Mutating a minibinder against a DUF5666 protein

A lone tryptophan stood out at this binding site, set in a short helix near the end of the target chain, with loops and strands completing the surface. The target was a DUF5666 domain-containing protein from an unclassified member of candidate division NC10, and its partner was a helical minibinder of 92 residues. Every structure and outcome here came from computed predictions of the interface, and none from measurement.

Target sequence: MQTSRQVMGMVTSVDLEAGHVRVKEDDASFCTLCCGGETHIFGEEEPLVLGGLQPGDYVRSECVTAEDGRLVASKIVLLRPAWRILESPEM

Starting binder: SPEARRRKLLRLFERVKEAAARVAAGDARAFDAVIAEFGDDPELGRFLRKLKELVENAFAGPTSAAQRRAYGRHLTSLGRRFVRLHIARLSQ

Folding the sequences together gives this model.
């Protein structure tokens, strides 16, 4: 049984060998996105490869929950690159 | 004075580079000493606490040596951009 899910949050790690992207969601929970050749990653202005994601990037992902419970990402959109944390206003 | 601020920013960058190297070596608490040195400065403290949070989040799960090295390069890059931005602001 597969269910569709959106994941939105901050990238905390990228494992290129495993194809995993760990994300800290807004509620402070962590999840792992399983990425493969079918995963489409969109940067700010052009497509990215998995290695183009960095810790601190804020992303939104479209995922399917696989039969074994893994989140398989079909799409990852870079909403805010990590370096823009330098531009955050005081709050 | 602007000269004193520039010197402080350059020292901050040196400490960020050193801390980034420690992160690459697996030290999840590498930024604690940098925060102790600069943390009472509002702008520098906010930046350093954001860096500390990134490191804590990364080390919350397993990390490989290759990932830790990439984290070090990324942290150095963030430090460089921060310092360049703030030094440029001194001339405005």
């Amino acid at each position: 049984m597969q269910t569709s899910r959106q994941v939105m949050g901050m990238v905390t790690s990228v494992d290129l060998e495993a194809g995993h992207v760990r994300v800290k969601e807004d509620d402070a929970s962590f999840c792992t996105l399983c990425c493969g050749g079918e995963t489409h990653i969109f940067g700010e202005e052009e497509p990215l490869v998995l290695g183009g994601l960095q810790p601190g990037d804020y992303v939104r992902s479209e995922c399917v929950t696989a039969e074994d419970g893994r989140l398989v990402a079909s799409k990852i959109v870079l909403l805010r690159p990590a370096w823009r944390i330098l531009e955050s206003p005081e709050m | 004075s602007p000269e004193a601020r520039r010197r402080k920013l350059l020292r901050l960058f040196e400490r960020v580079k050193e801390a980034a190297a420690r992160v690459a070596a697996g030290d999840a608490r590498a930024f604690d000493a940098v925060i102790a040195e600069f943390g009472d400065d509002p702008e520098l403290g906010r930046f350093l606490r954001k860096l500390k949070e990134l490191v804590e989040n990364a080390f919350a799960g397993p990390t490989s040596a290759a990932q830790r090295r990439a984290y070090g390069r990324h942290l150095t890059s963030l430090g460089r951009r921060f310092v360049r931005l703030h030094i440029a602001r001194l001339s405005q």

The binder met the target with two helices. Helix 3 ran from the target's Leu86 and Glu90 across to its strand residues Thr12, Lys24 and Phe30. Helix 4 lay against the target's Val14, the loop at Pro55 and that tryptophan, Trp83. Each mutant was made from the best binder so far, the working design, and compared with it.

1. The first mutant combined F47Y and L54A in helix 3, and the predicted effect was strongly negative. Phe47 had rested on the target's Leu86, while Leu54 had only grazed the target's Met10, Pro55, Gly56 and Ile85. The mutant could not be placed reliably on the target. Shortening the leucine may have left a hollow, but this pair alone could not show which mutation was responsible.

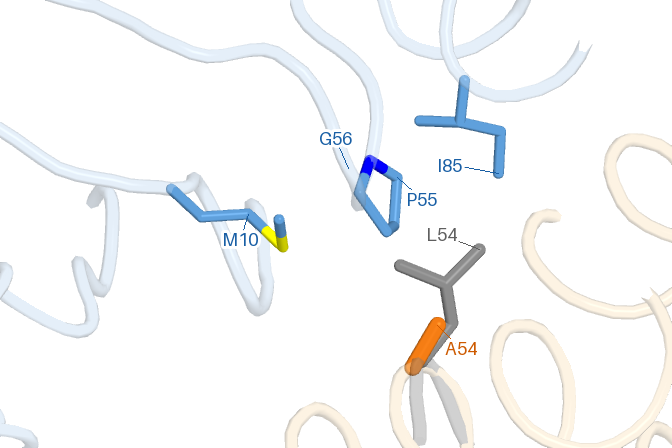
L54A laid onto the earlier design's pose, with the old side chain gray, the new one orange, and target Met10, Pro55, Gly56 and Ile85 blue. The close-ups each come from a single predicted structure, whose polar contacts are dashed; some don't hold up in repeat predictions, and the text doesn't count them.

2. F47Y by itself had a strongly positive predicted effect and entered the working design. The ring, now bearing a hydroxyl, still lay against the target's Leu86. The gains came nearby: binder Arg46 reached target Pro89 and Met91, and binder Lys50 reached Leu86. Tyrosine may therefore have helped seat the target's tail. The result also pointed to L54A as the trouble in the first mutant.

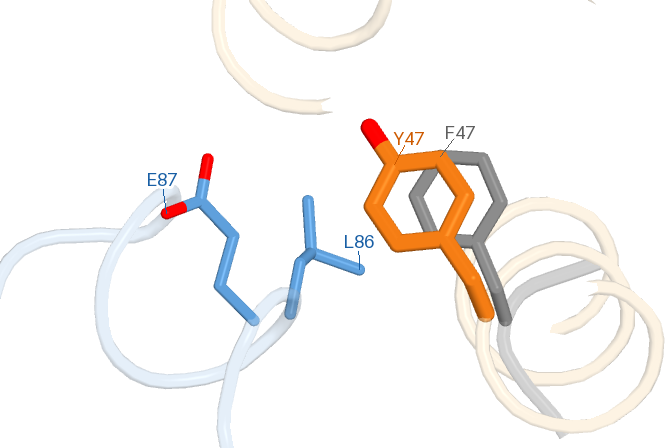
F47Y beside target Leu86 and Glu87.

3. For H74L, in helix 4, the predicted effect was strongly negative. His74 had fitted against the target's Gln54 and Pro55, hydrogen bonding to the glutamine and to the proline's backbone. A leucine side chain can make neither bond, which may be why no dependable arrangement of the complex emerged.

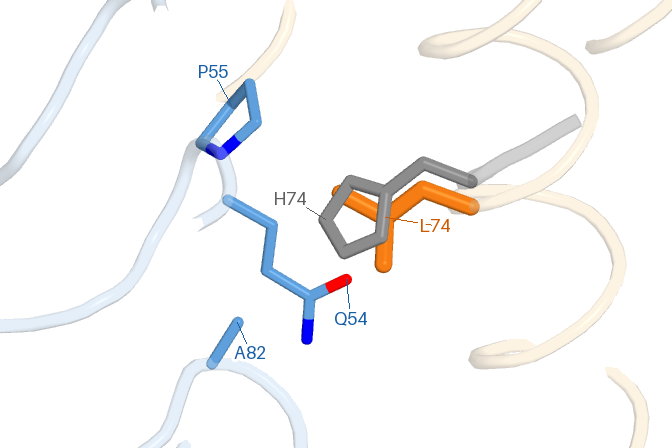
H74L with target Gln54, Pro55 and Ala82.

4. Y71L and L85K came together in helix 4, with a large positive predicted effect, and both were carried forward. Leu71 kept the tyrosine's contact with target Pro55. Binder Leu85 had scarcely reached target Glu87, whereas lysine formed a salt bridge with it. Elsewhere, binder Asn57 lost its packing against target Lys24. The new charge pair was an appealing explanation, although neither mutation was tested alone.

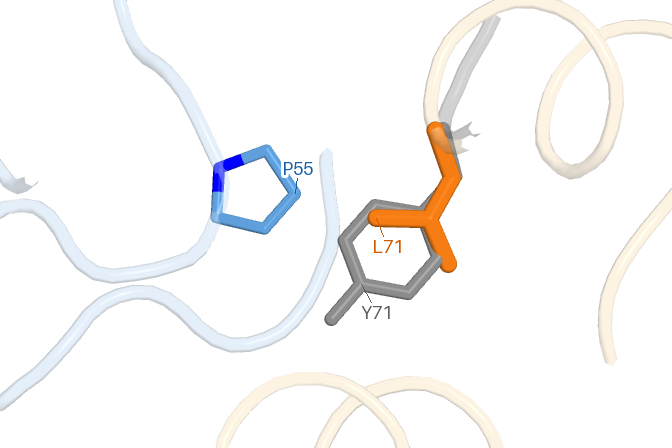
Y71L next to target Pro55.

5. The predicted effect of N57T, in helix 3, was negative. Asn57 had touched the target's Thr12 and hydrogen bonded to its Lys24. Threonine lay against both, and against target Met10, but made no such bond. On these strands, extra packing apparently did not repay the loss of a well-placed polar group.

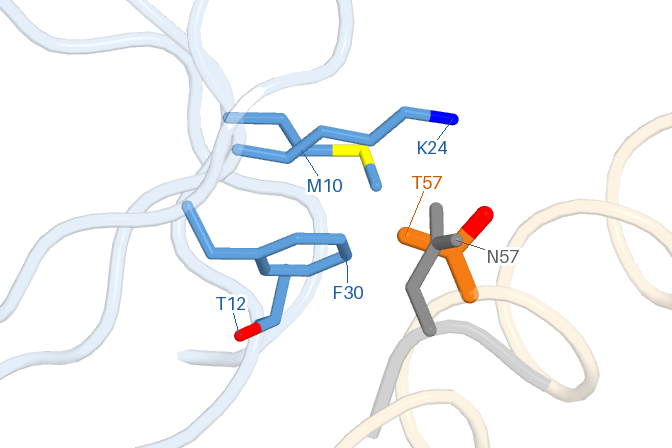
N57T among target Met10, Thr12, Lys24 and Phe30.

6. Pairing A60S in helix 3 with R81M in helix 4 gave a negative predicted effect. Position 60 traded contact with target Phe30 for a hydrogen bond to target Arg22. Met81 stayed on target Trp83 but, being uncharged, gave up the salt bridge to Glu87. Further polar contacts appeared along the target's strands, while binder Arg46 and Lys50 each lost a bond to its tail. Either mutation could have tipped the balance.

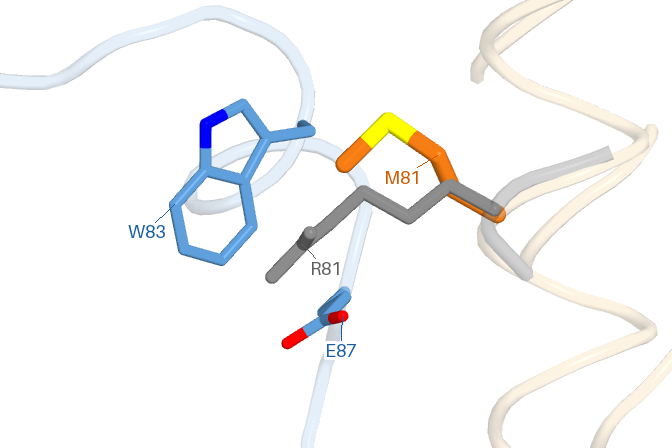
R81M beside target Trp83 and Glu87.

7. With H74M, the prediction was negative. Methionine preserved the packing against target Gln54 and Pro55, but not the hydrogen bond to the Pro55 backbone. Its flexible chain may have fitted more easily than branched leucine, yet both replacements suggested that this loop favored a polar partner.

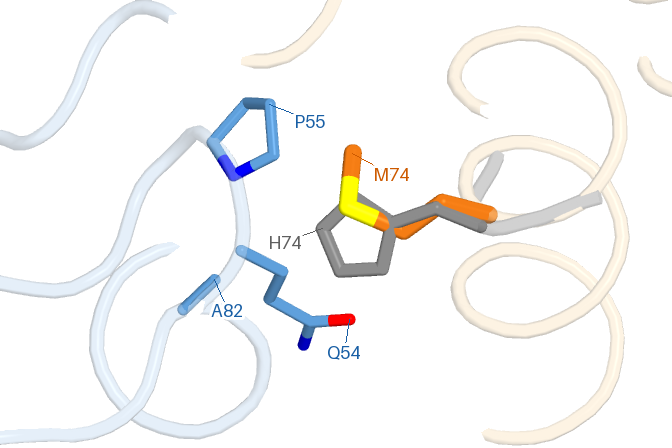
H74M with target Gln54, Pro55 and Ala82.

8. The next mutant carried Q67K and L71F in helix 4, and its predicted effect was negative. Gln67 had hydrogen bonded to the backbone of target Val14; lysine instead formed a salt bridge with target Asp15. Phe71 remained on target Pro55. Helix 3 gained some contacts but lost bonds to the target backbone at Ile85 and Pro89. Adding a charge pair was thus no guarantee of improvement, though the two mutations could not be judged separately.

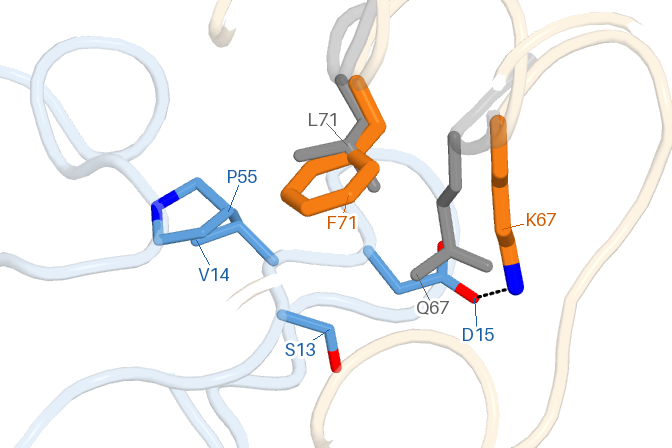
Q67K and L71F with target Ser13, Val14, Asp15 and Pro55.

9. R46Y, in helix 3, came out negative in the prediction. Arg46 had lain along target Pro89 and Met91 and bonded to the Pro89 backbone. Tyrosine still touched Pro89 but bonded to the backbone of target Ser88, and binder Lys50 lost its bonds to target Ile85, Ser88 and Glu90. The rigid ring seemed to disturb its neighbor's hold on the tail.

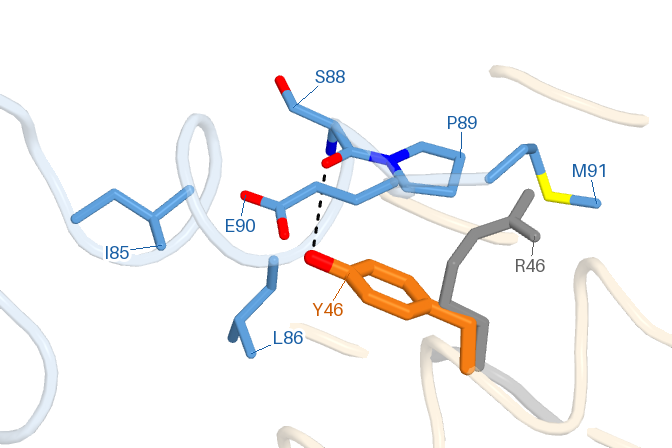
R46Y with target Ile85, Leu86 and Ser88 through Met91.

10. R81K kept the charge at its position, and the predicted effect was negative. Arginine had spanned the target's Trp83 and Glu87, forming a salt bridge with the latter. Lysine retained only Trp83, and helix 3 lost some contacts with the tail. As methionine had also lost this bridge, arginine's reach and broad charged end probably mattered.

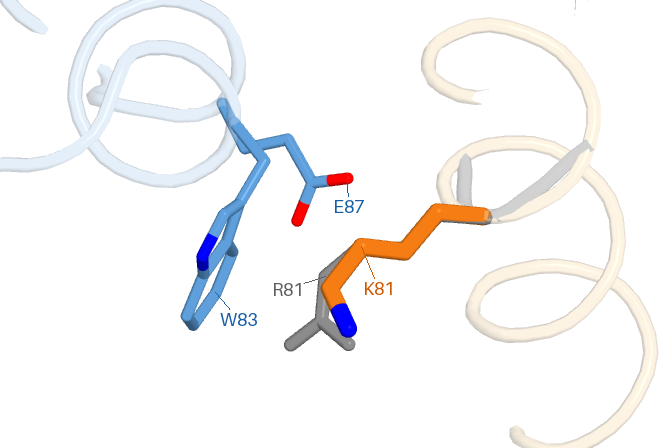
R81K beside target Trp83 and Glu87.

11. A strongly negative predicted effect followed L78D, in helix 4. Leu78 had nestled among Ala82, Trp83 and Leu86, the nonpolar face of the target's helix, and the mutant had no trustworthy placement. Burying an aspartate there would mean stripping water from a charge with nothing to pair it, a likely reason for the drop.

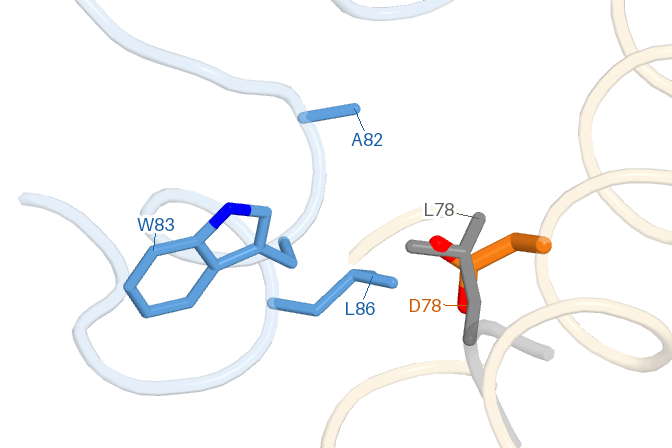
L78D among target Ala82, Trp83 and Leu86.

12. R15K in helix 1 was combined with the reversion Y47F, and the predicted effect was negative. Neither residue at binder position 15 made lasting contact with the target. Phe47 still met target Leu86, but binder Arg46 and Lys50 lost backbone bonds to target Ser88, Pro89 and Glu90. Location made the reversion the likelier cause, without isolating it.

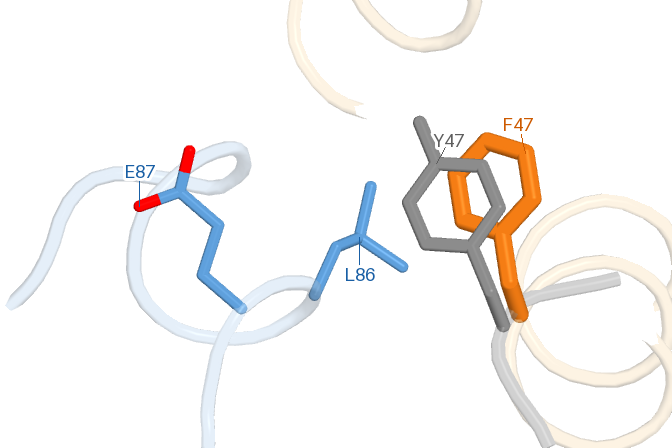
Y47F near target Leu86 and Glu87.

13. When R46K accompanied Y47F, the predicted effect was strongly negative. Lys46 merely brushed target Ser88, abandoning arginine's contacts with Pro89 and Met91. Phe47 stayed on target Leu86, but binder Leu51 came away from it, and Lys50 lost bonds to the tail. The fall was larger than in the previous mutant, suggesting that charge alone was insufficient at position 46.

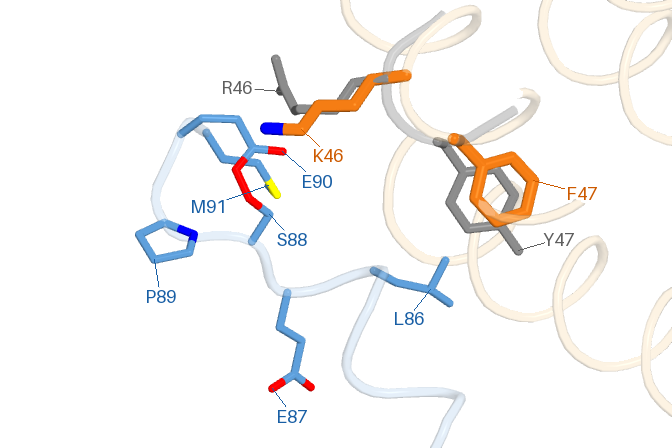
R46K and Y47F with target Leu86 through Met91.

14. L54Q and L71I, one in each contacting helix, had a large negative predicted effect. Both leucines had pressed against target Pro55, with Leu54 also covering target Gly56, and the mutant found no convincing position. A polar amide may have suited that snug spot poorly, or isoleucine's branching may have spoiled the fit; the pair left this open.

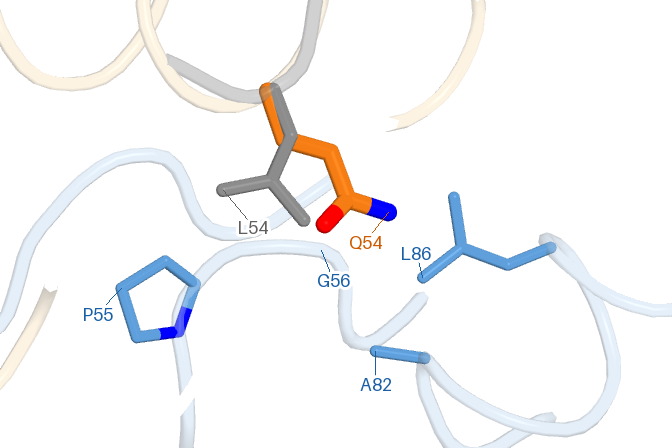
L54Q laid onto the earlier design's pose, with target Pro55, Gly56, Ala82 and Leu86.

15. Tested alone, Y47F was negative in its predicted effect. Contact with target Leu86 survived, but binder Arg46 let go of target Pro89, and binder Lys50 lost its bond to target Ser88. This agreed with the second mutant: the hydroxyl appeared to support neighboring contacts, although no hydrogen bond of its own to the target explained how.

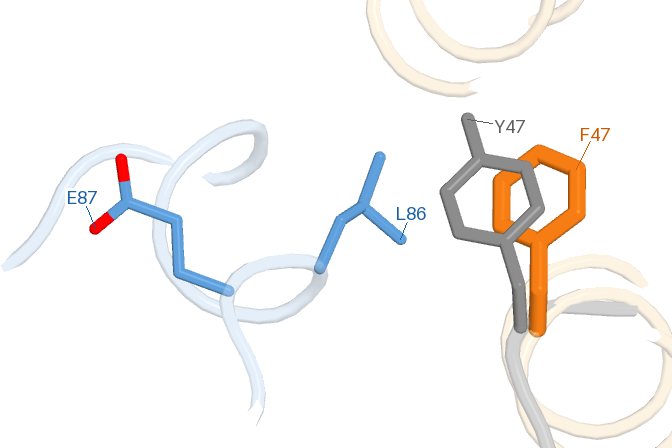
Y47F beside target Leu86 and Glu87.

16. For K50R, in helix 3, the predicted effect was roughly neutral, and the working design kept lysine. Lys50 had bonded to the target backbone at Ile85, Ser88 and Glu90; arginine did so at Ile85, Leu86 and Ser88, while binder Arg46 lost its bond to target Pro89. Either long, positively charged donor seemed able to serve these carbonyls.

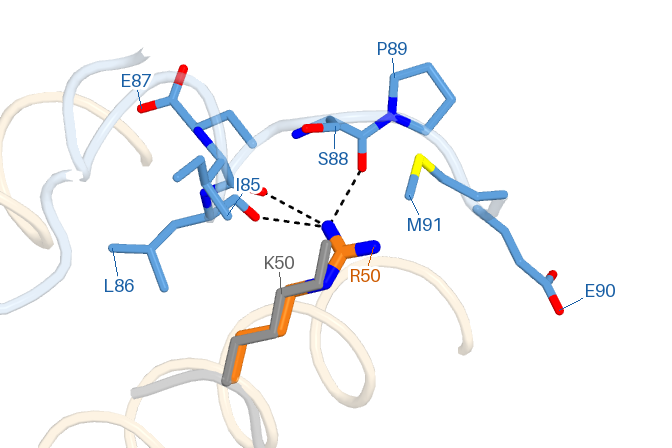
K50R with target Ile85 through Met91.

17. The double mutation L54A and K85A produced a strongly negative prediction. It removed both the leucine covering target Pro55 and Gly56 and the lysine paired with target Glu87, leaving no reliable model of the complex. Their shares were unknown, but every mutant that replaced binder Leu54 had fared very poorly.

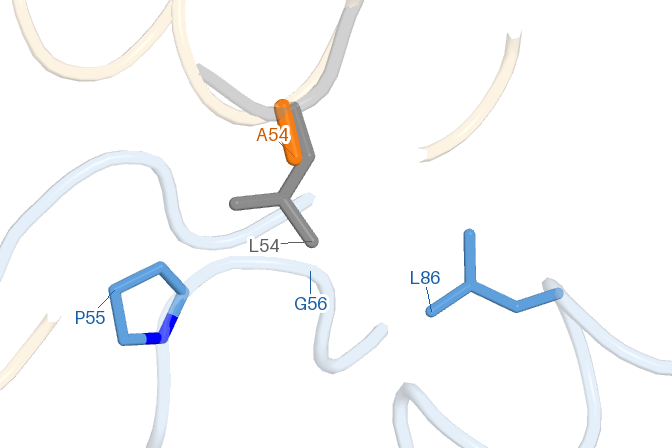
L54A laid onto the earlier design's pose, with target Pro55, Gly56 and Leu86.

18. F82Y, in helix 4, left the prediction essentially unchanged and was not kept. Binder Phe82 had only skimmed target Glu87 in the working design, and tyrosine made fuller contact with it. That extra touch apparently added little.

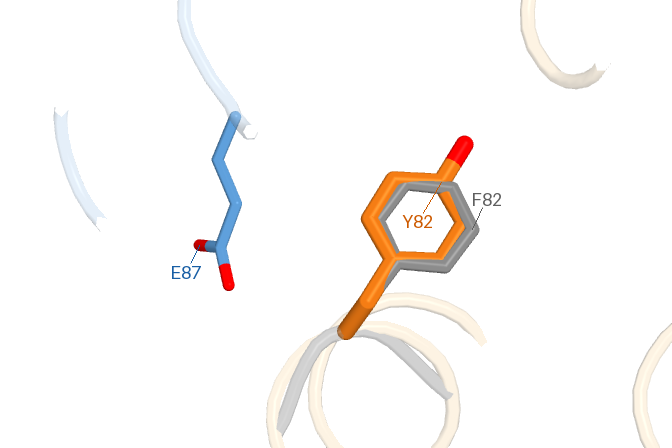
F82Y next to target Glu87.

19. R46Q had a negative predicted effect. The shorter, neutral glutamine settled on target Leu86 instead of Pro89 and Met91. Some packing was gained on target Ile85 and Phe30, but binder Lys50 lost backbone bonds to target Ile85 and Ser88. Like tyrosine and lysine, glutamine seemed unable to hold the tail as arginine had.

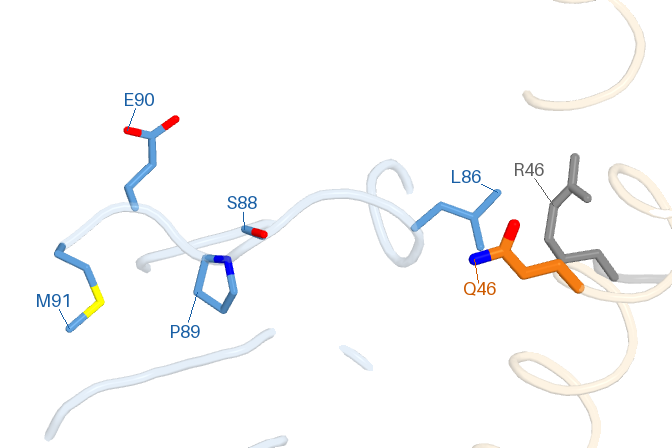
R46Q with target Leu86 and Ser88 through Met91.

The best design overall was the fourth mutant, carrying F47Y, Y71L and L85K. Their combined predicted effect relative to the start was strongly positive, and the interface was modelled with confidence.

Final binder: SPEARRRKLLRLFERVKEAAARVAAGDARAFDAVIAEFGDDPELGRYLRKLKELVENAFAGPTSAAQRRALGRHLTSLGRRFVRKHIARLSQ

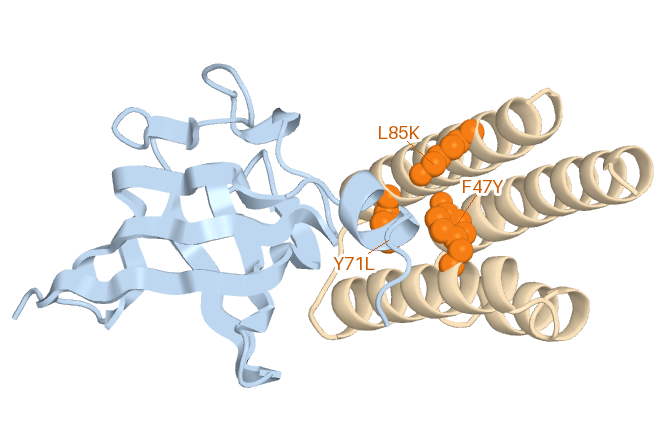
The final complex, with the target pale blue, the binder pale orange and the side chains that differ from the start as orange spheres.

So what did this target want? At the center, the predictions favored nonpolar side chains: binder Leu78 against the target's Ala82, Trp83 and Leu86, and probably Leu54 over its Pro55 and Gly56, with Leu71 alongside. For the backbone of the target's tail, they favored long hydrogen bond donors, arginine at binder position 46 and lysine or arginine at 50, supported by tyrosine at 47. Target Glu87 was best met by binder Arg81 and, on the evidence of paired mutations only, Lys85. Binder His74, Asn57 and, less certainly, Gln67 supplied hydrogen bonds to the target's loop and strands.

The predictions argued against putting a charge on the nonpolar patch, shrinking Leu54 or making it polar, exchanging those hydrogen bonds for packing alone, and assuming that lysine could stand in for arginine at binder positions 46 and 81.